# Designing a minibinder for a bacterial macro domain

The target is a bacterial macro domain-containing protein, and the sequence used here may be just one domain of it. The site takes in its N-terminal strand, an internal strand, a neighbouring helix and nearby loops.

Target sequence: MIALSEGSLLVAPVEALVNAVNTEGVMGKGIALQFKQAFPQMFKDYQAACRIGSIQLGEVHVFDLGGLAGGPRWIINFPTKGYWKSKSKLESIQQGLDDLVRKVDELNIKSIAIPPLGCGLGGL

The binder has 64 residues, with a single strand between two helices.

Starting binder: MSEEAKELKKKLEEEAKNTPLDDKIKIVYNMKGVKKASEEEKEIIFDSAILFFKIMKELYKKKQ

Structure prediction before any mutation:
């Protein structure tokens, strides 16, 4: 089933939430800021991963919330901004989507909410 | 949004309908903020959504 939603991404009744992020360790505006505020331990993990260079365009970062509280179990941070001079923005997103779907398969995720990917210039 | 962007949105909806996903797999695509995106951003957004739906449908098809 595919459902189009205008509601809040963070309250979607799904196992996995996708968050659009940069590779710089900042969730400062928009949906990323909402994720930071809702899931501070996820943000700490993302920030640490950025510091060691583990967050790259074309790969997703998965955080296990452990969720027994009836909320989502997974936060999947999808980089859409970073250094990509050798690739177009669309190519980087395409590679990220391949990795995202590989993680969906590996983790046996059966429900996922995803934001629009490809916007957020300057986080303005 | 241009008429072209409206047609692209319609194509997204048609692809979502043309191959039913099993009730075991649920995708929520959040449209919030798309109207405020630049025309260049809208093209990337719509292309990304189409690709995601296609890859997810292929994953489901292979699992069945």

All structures and outcomes here are computed predictions, and none has been checked by experiment. Each mutant is built from the current lead, the best design so far, and compared with it. Replacements always refer to the binder.

## Y29D, F52Y, K63D

Q: What happens with Y29D in the strand and F52Y and K63D in the second helix?

A: The combination is predicted to be strongly deleterious, so the starting design remains the current lead. No reliable bound arrangement emerges. Originally, Y29 touches target L4, I114 and P116, F52 sits among target L97, L100, V101, I112 and I114, and K63 forms a salt bridge with target D105. Polar groups in nonpolar surroundings and a reversed charge could each contribute.

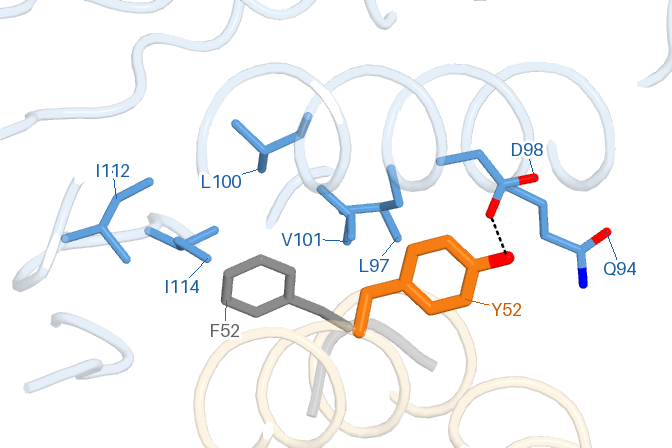
F52Y beside target L97, L100, V101 and I114, with the old side chain gray, the new one orange and target residues blue. These views use one predicted model apiece and draw its polar contacts as dashes; some don't hold up in repeat predictions, and the text doesn't count them.

## L21A, N30D

Q: How do L21A, in a loop, and N30D, in the strand, fare?

A: They are predicted to be neutral and are not kept. A21 no longer reaches target I2. D30 keeps its backbone bond to target I114 but trades target G7 and L9 for P116. Binder K35 gains a salt bridge to target E6, which may help offset the losses.

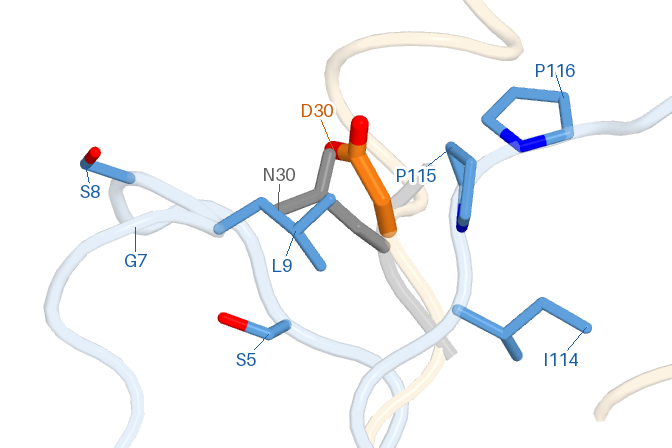
N30D with target G7, L9, I114 and P116.

## L12I, I27V, L51Y

Q: What follows from L12I in the first helix, I27V in the strand and L51Y in the second helix?

A: This mutant is predicted to be beneficial and becomes the current lead. I12 reaches target L4, which the leucine did not reliably do. V27 preserves the backbone bonds to target M1 and A3 and the contact with I2. Y51 still lies against target Q94 and L97 and adds a hydrogen bond to D98. Tyrosine plausibly suits this mixed polar and nonpolar surface, though its contribution is not isolated.

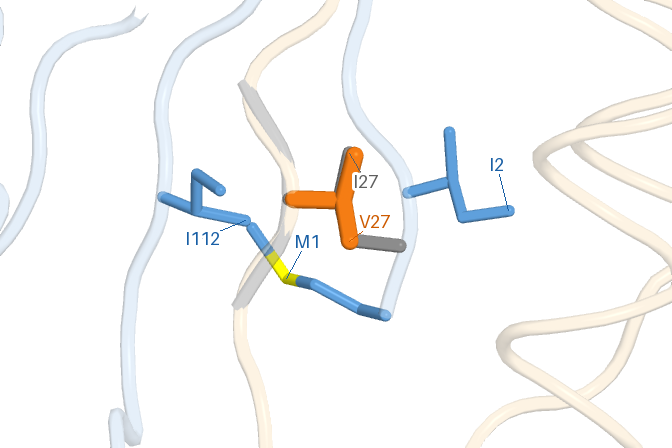
I27V with target M1, I2 and I112.

## N30F, M31W

Q: What do N30F and M31W do at the end of the strand?

A: The pair is predicted to be deleterious and is dropped. F30 spreads across target S5, G7, S8, L9, A12 and A113 but cannot make asparagine's hydrogen bond to the G7 backbone. W31 loses methionine's contact with target L4. The rings may be too bulky here, despite the added contacts.

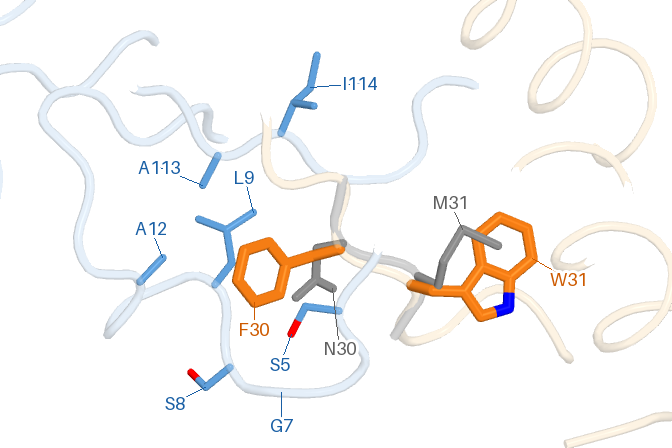
N30F and M31W with target S5, G7, L9 and A113.

## I25Y, K32E, F46L

Q: How does the binder respond to I25Y in the strand, K32E in a loop and F46L in the second helix?

A: The prediction is beneficial, and all three enter the current lead. Like isoleucine, Y25 bonds to the target M1 backbone and touches target K110. Where lysine only grazed the target, E32 hydrogen-bonds to the G7 backbone, although it approaches the similarly charged E6. Neither residue at position 46 makes a lasting contact. New hydrogen bonds, including one from binder N30 to target S5, may explain the gain.

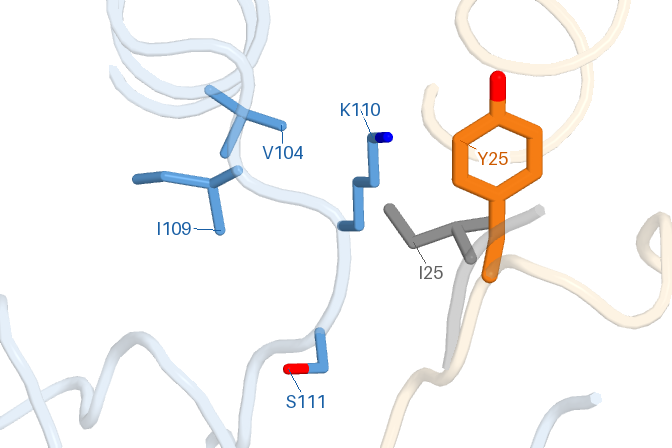
I25Y with target V104, I109, K110 and S111.

## M31A, E32W, F52Q

Q: What comes of the loop replacements M31A and E32W together with F52Q?

A: They are predicted to be deleterious, and the current lead stands. A31 touches target L4, while W32 rests against target E6 and gives up the bond to G7. Q52 retains target L97 and I114 but loses L100. A polar amide is probably a poor substitute for phenylalanine among these nonpolar side chains.

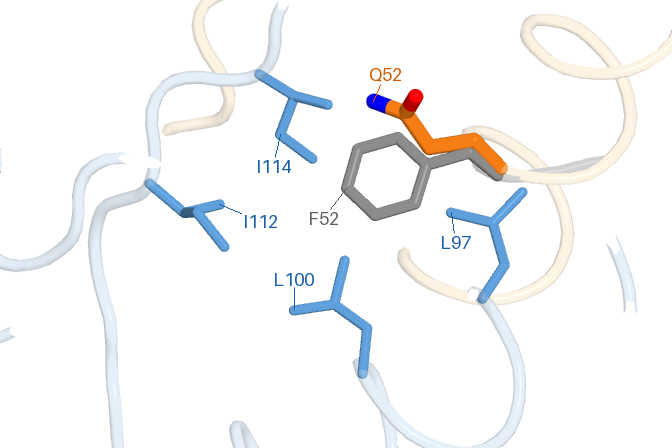
F52Q with target L97, L100, I112 and I114.

## A16S, D47K

Q: What is the effect of A16S in the first helix and D47K in the second?

A: The effect is predicted to be neutral, so neither is retained. Position 16 still touches target I2, and position 47 still touches target L90. Tolerance of the charge reversal suggests that the latter contact does not depend on a particular charge.

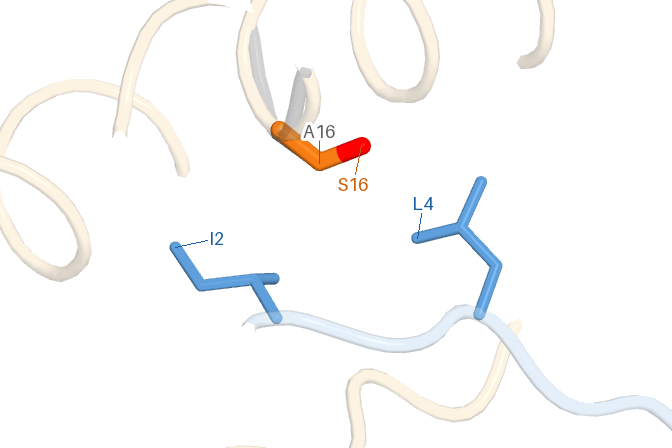
A16S with target I2 and L4.

## F52H, M56F

Q: How do F52H and M56F, a helical turn apart, perform?

A: Together they are predicted to be deleterious and are set aside. H52 loses target L100. F56 extends beyond methionine's contact with target V101 to reach L100, V104, I112 and I114, while binder Y29 loses I114. A ring at 56 apparently cannot make up for a more polar residue at 52, or itself crowds the site.

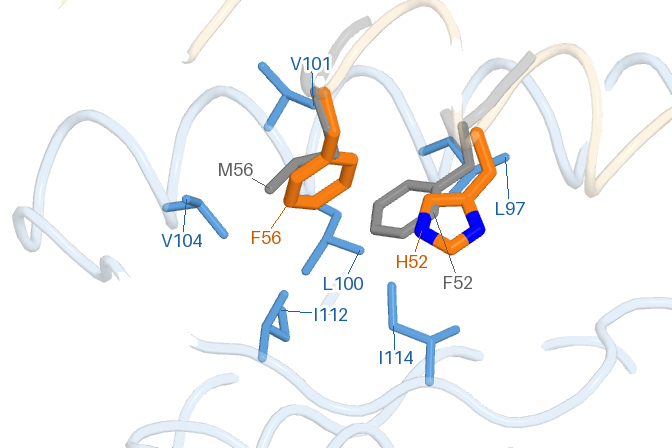
M56F and F52H with target L97, L100, V101, V104 and I114.

## E41M, S48Q

Q: What happens when the second helix carries E41M and S48Q?

A: This mutant is predicted to be neutral and is not adopted. M41 gives up the hydrogen bond to the target G120 backbone, keeps C119 and adds K89 and G118. Q48 preserves serine's bond to the target L117 backbone while touching I93 and P116. Extra contact may roughly balance the lost bond.

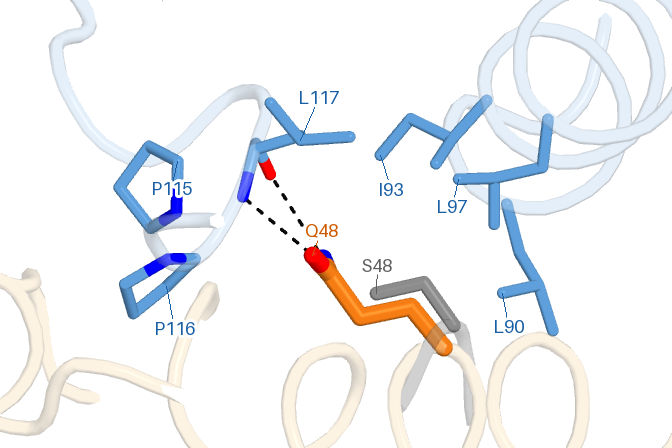
S48Q with target I93, P116 and L117.

## T19Y, V28I

Q: What results from T19Y in a loop and V28I in the strand?

A: A neutral outcome is predicted, leaving the current lead in place. Y19 only brushes target I2, which threonine contacted. I28 keeps the backbone bonds to target I112 and I114 and reaches beyond A113 to P13 and V14. There seems to be room for the extra carbon, with no evident reward.

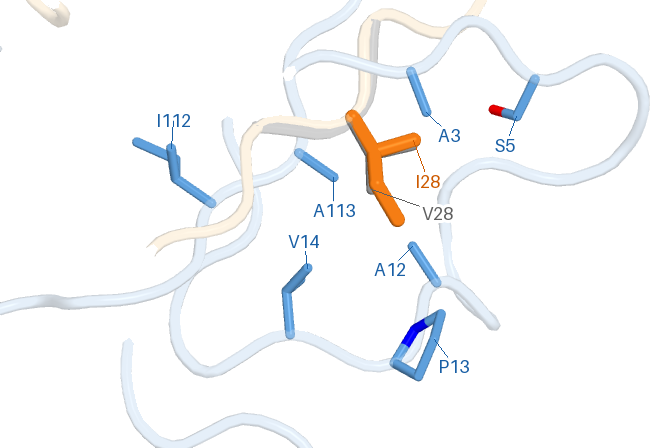
V28I with target P13, V14, I112 and A113.

## T19D, V28L, E41R

Q: How do T19D, V28L and E41R fare together?

A: They are predicted to be neutral and are not carried forward. D19 leaves target I2, and R41 loses the bond to target G120, merely skimming that loop. L28 maintains the strand pairing and adds target S5 and V14. The lost contacts appear dispensable, or are compensated elsewhere.

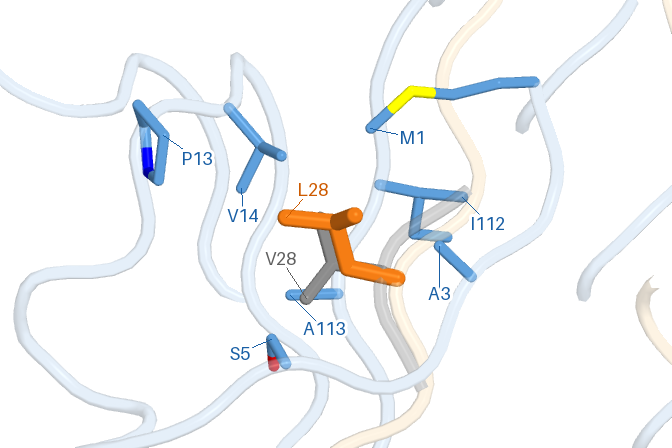
V28L with target S5, V14, I112 and A113.

## D22G, Y29M

Q: What do D22G in a loop and Y29M in the strand bring?

A: These replacements are predicted to be beneficial, and both join the current lead. G22 forms a backbone bond with target M1, which aspartate scarcely reached in the preceding lead. M29 keeps the backbone bonds to target A3 and S5 and contacts with L4 and I114, but releases P116. Binder Y25 moves from target K110 to V104. Glycine's flexible backbone and methionine's adaptable side chain may let the strand settle better.

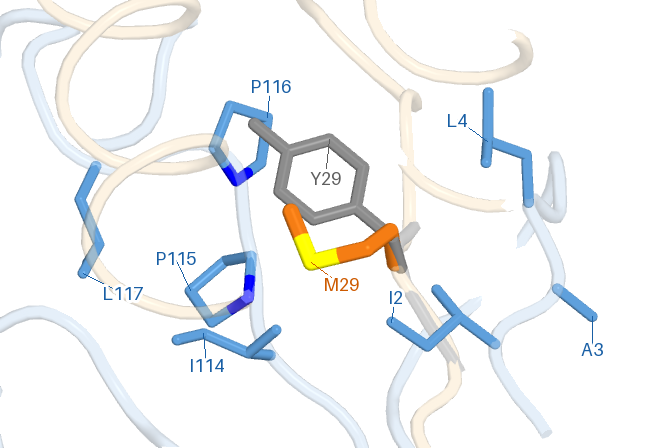
Y29M with target A3, L4, I114 and P116.

## T19L, Y25I, V28I

Q: What is the outcome of T19L with the strand replacements Y25I and V28I?

A: The set is predicted to be strongly deleterious and is discarded. The binder sits differently on the target. L19 loses target I2, I25 loses target M1 and V104, and I28 loses target A113 and the backbone bonds to I112 and I114. Isoleucine was accommodated earlier at both 25 and 28, so the disruption may come from L19 or from the combination in this background.

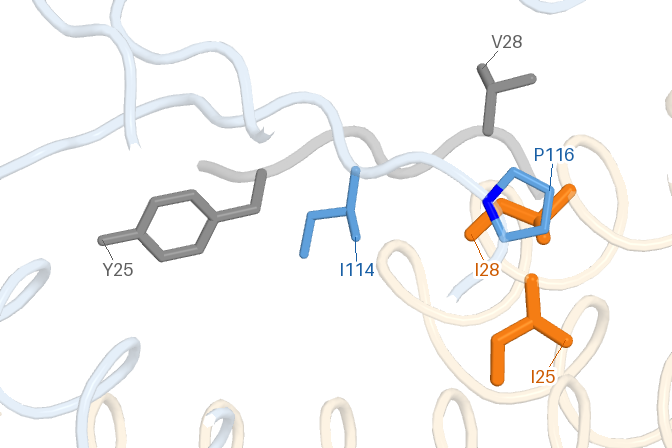
V28I and Y25I with target I114 and P116, the old binder superimposed on the new pose.

## A16M, Y25F, V28T

Q: How does a mutant with A16M, Y25F and V28T compare?

A: It is predicted to be deleterious, so the current lead is kept. M16 adds target A3 and L4 to its I2 contact, while binder I12 loses L4. F25 and T28 retain their predecessors' partners. The contacts give no clear cause, though threonine's hydroxyl beside target A113 or crowding by methionine might be costly.

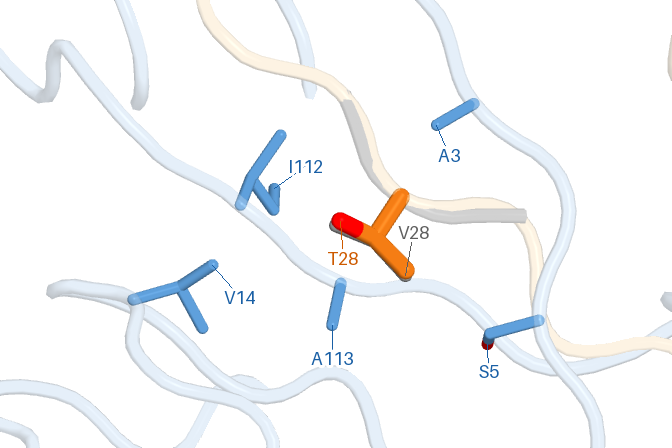
V28T with target V14, I112 and A113.

## V28I, N30G

Q: What happens when V28I is paired with N30G in the strand?

A: The pairing is predicted to be neutral and is not retained. I28 again reaches target P13 and V14. G30 loses the hydrogen bonds to target S5 and G7 and the contact with L9, but keeps its backbone bond to I114. This suggests that the backbone matters more than the side chain at position 30.

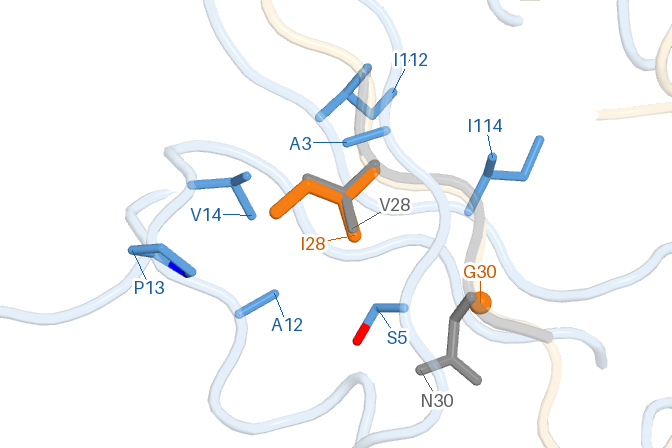
V28I and N30G with target S5, P13, V14 and I114.

## M31K, F53L, K62Y

Q: What follows from M31K in a loop and F53L and K62Y in the second helix?

A: A strongly deleterious effect is predicted, and none is kept. K31 exchanges contact with target L4 for a salt bridge to E6, while binder K9 loses both of those partners. L53 still touches target I2, but Y62 forfeits lysine's salt bridge to target D105. The new charge pair may simply displace an existing one, leaving the other losses unpaid.

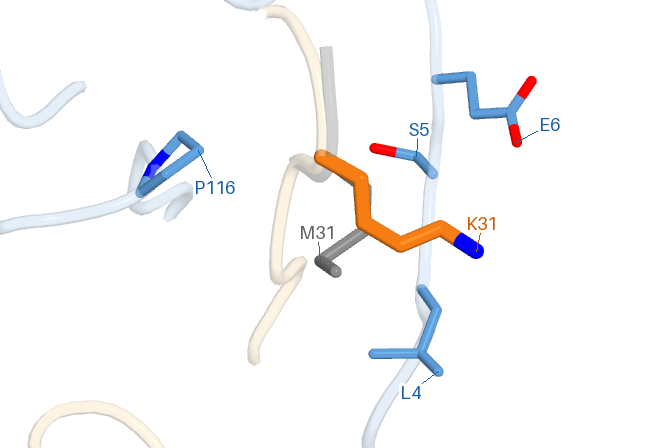
M31K with target L4, S5 and E6.

## A16Q, I55L

Q: How do A16Q in the first helix and I55L in the second perform?

A: They are predicted to be deleterious and are left behind. Q16 keeps contact with target I2 and adds a hydrogen bond to its backbone. L55 touches target L97 and V101, just as isoleucine does. Binder Y25 slips from target V104 to K110, but the contacts do not clearly explain the decline.

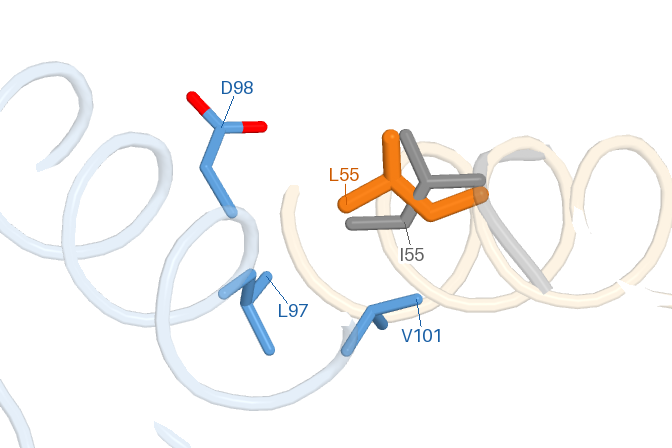
I55L with target L97, D98 and V101.

## L21P, K26R, S48R

Q: What comes of L21P in a loop, K26R in the strand and S48R in the second helix?

A: This mutant is predicted to be strongly deleterious, and the current lead holds. P21 loses target I2, and binder G22 loses its bond to target M1. R26 keeps lysine's contacts and adds target M1. Where serine only grazed the target, R48 bonds to the L117 and G118 backbones. Since alanine at 21 also lost I2 in a neutral mutant, loop distortion by proline or crowding by arginine seems a likelier cause than that contact alone.

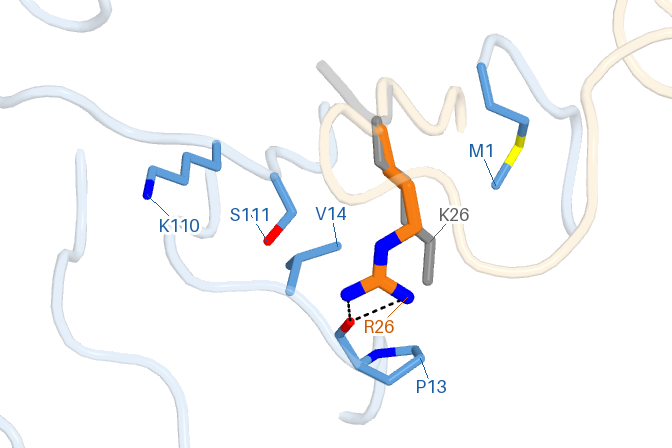
K26R with target M1, P13, K110 and S111.

## Y25V, F52L

Q: What is the effect of Y25V in the strand with F52L in the second helix?

A: The two are predicted to be deleterious and are not adopted. V25 keeps the backbone bond to target M1 but touches K110 instead of V104. L52 retains only target L97, losing L100, V101 and I114. Leucine probably fills this hollow less well than phenylalanine, despite being nonpolar.

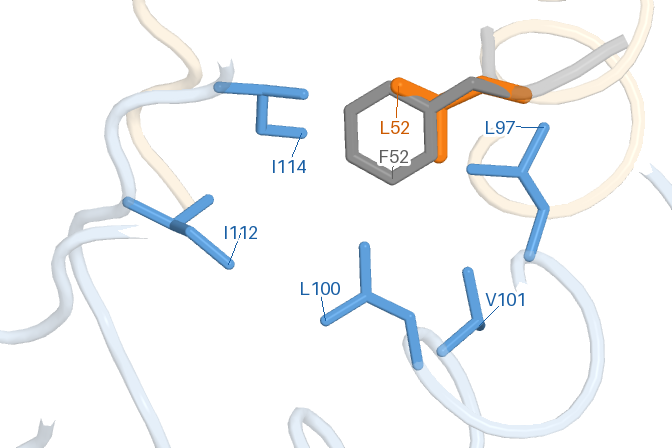
F52L with target L97, L100, V101 and I114.

## The final design

The best design carries L12I, D22G, I25Y, I27V, Y29M, K32E, F46L and L51Y. Together they are predicted to be strongly beneficial relative to the start, and the interface is modelled with confidence.

Final binder: MSEEAKELKKKIEEEAKNTPLGDKYKVVMNMEGVKKASEEEKEIILDSAIYFFKIMKELYKKKQ

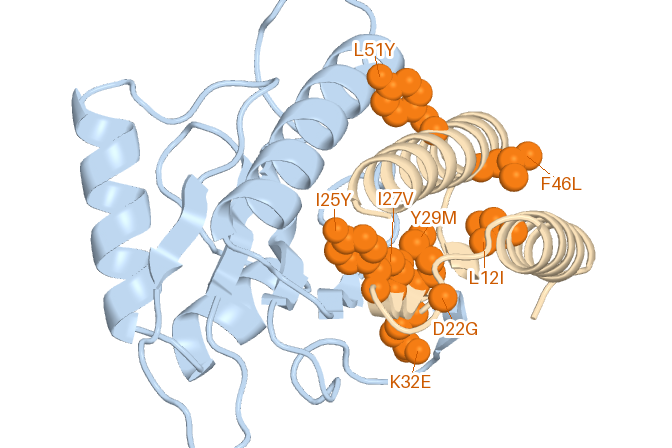
The final complex, with the target pale blue, the binder pale orange and side chains that differ from the start as orange spheres.

## What this target wants

The predictions favor a binder strand, around positions 25 to 31, that pairs through its backbone with target M1, A3 and S5 on one side and K110, I112 and I114 on the other. The favored side chains are tyrosine at 25, valine at 27, a small aliphatic residue at 28 and methionine at 29 and 31, with glycine at 22 leading into the strand.

Along the second helix, they favor F52 with nonpolar I55, M56 and L59, covering target L97, L100, V101 and V104. Every mutant that replaces F52 fares worse. At the edges, Y51 hydrogen-bonds to target D98, binder K62 and K63 pair with target D105, and binder K9 pairs with target E6. Binder positions 41 and 47 appear tolerant.

The predictions argue against polar or smaller residues at 52, aspartate at 29, paired bulky rings at 30 and 31, long side chains at 16, proline at 21 and removal of the lysines facing target D105. Because every mutant combines replacements, these preferences are inferences from patterns, and added contacts alone do not guarantee a better prediction.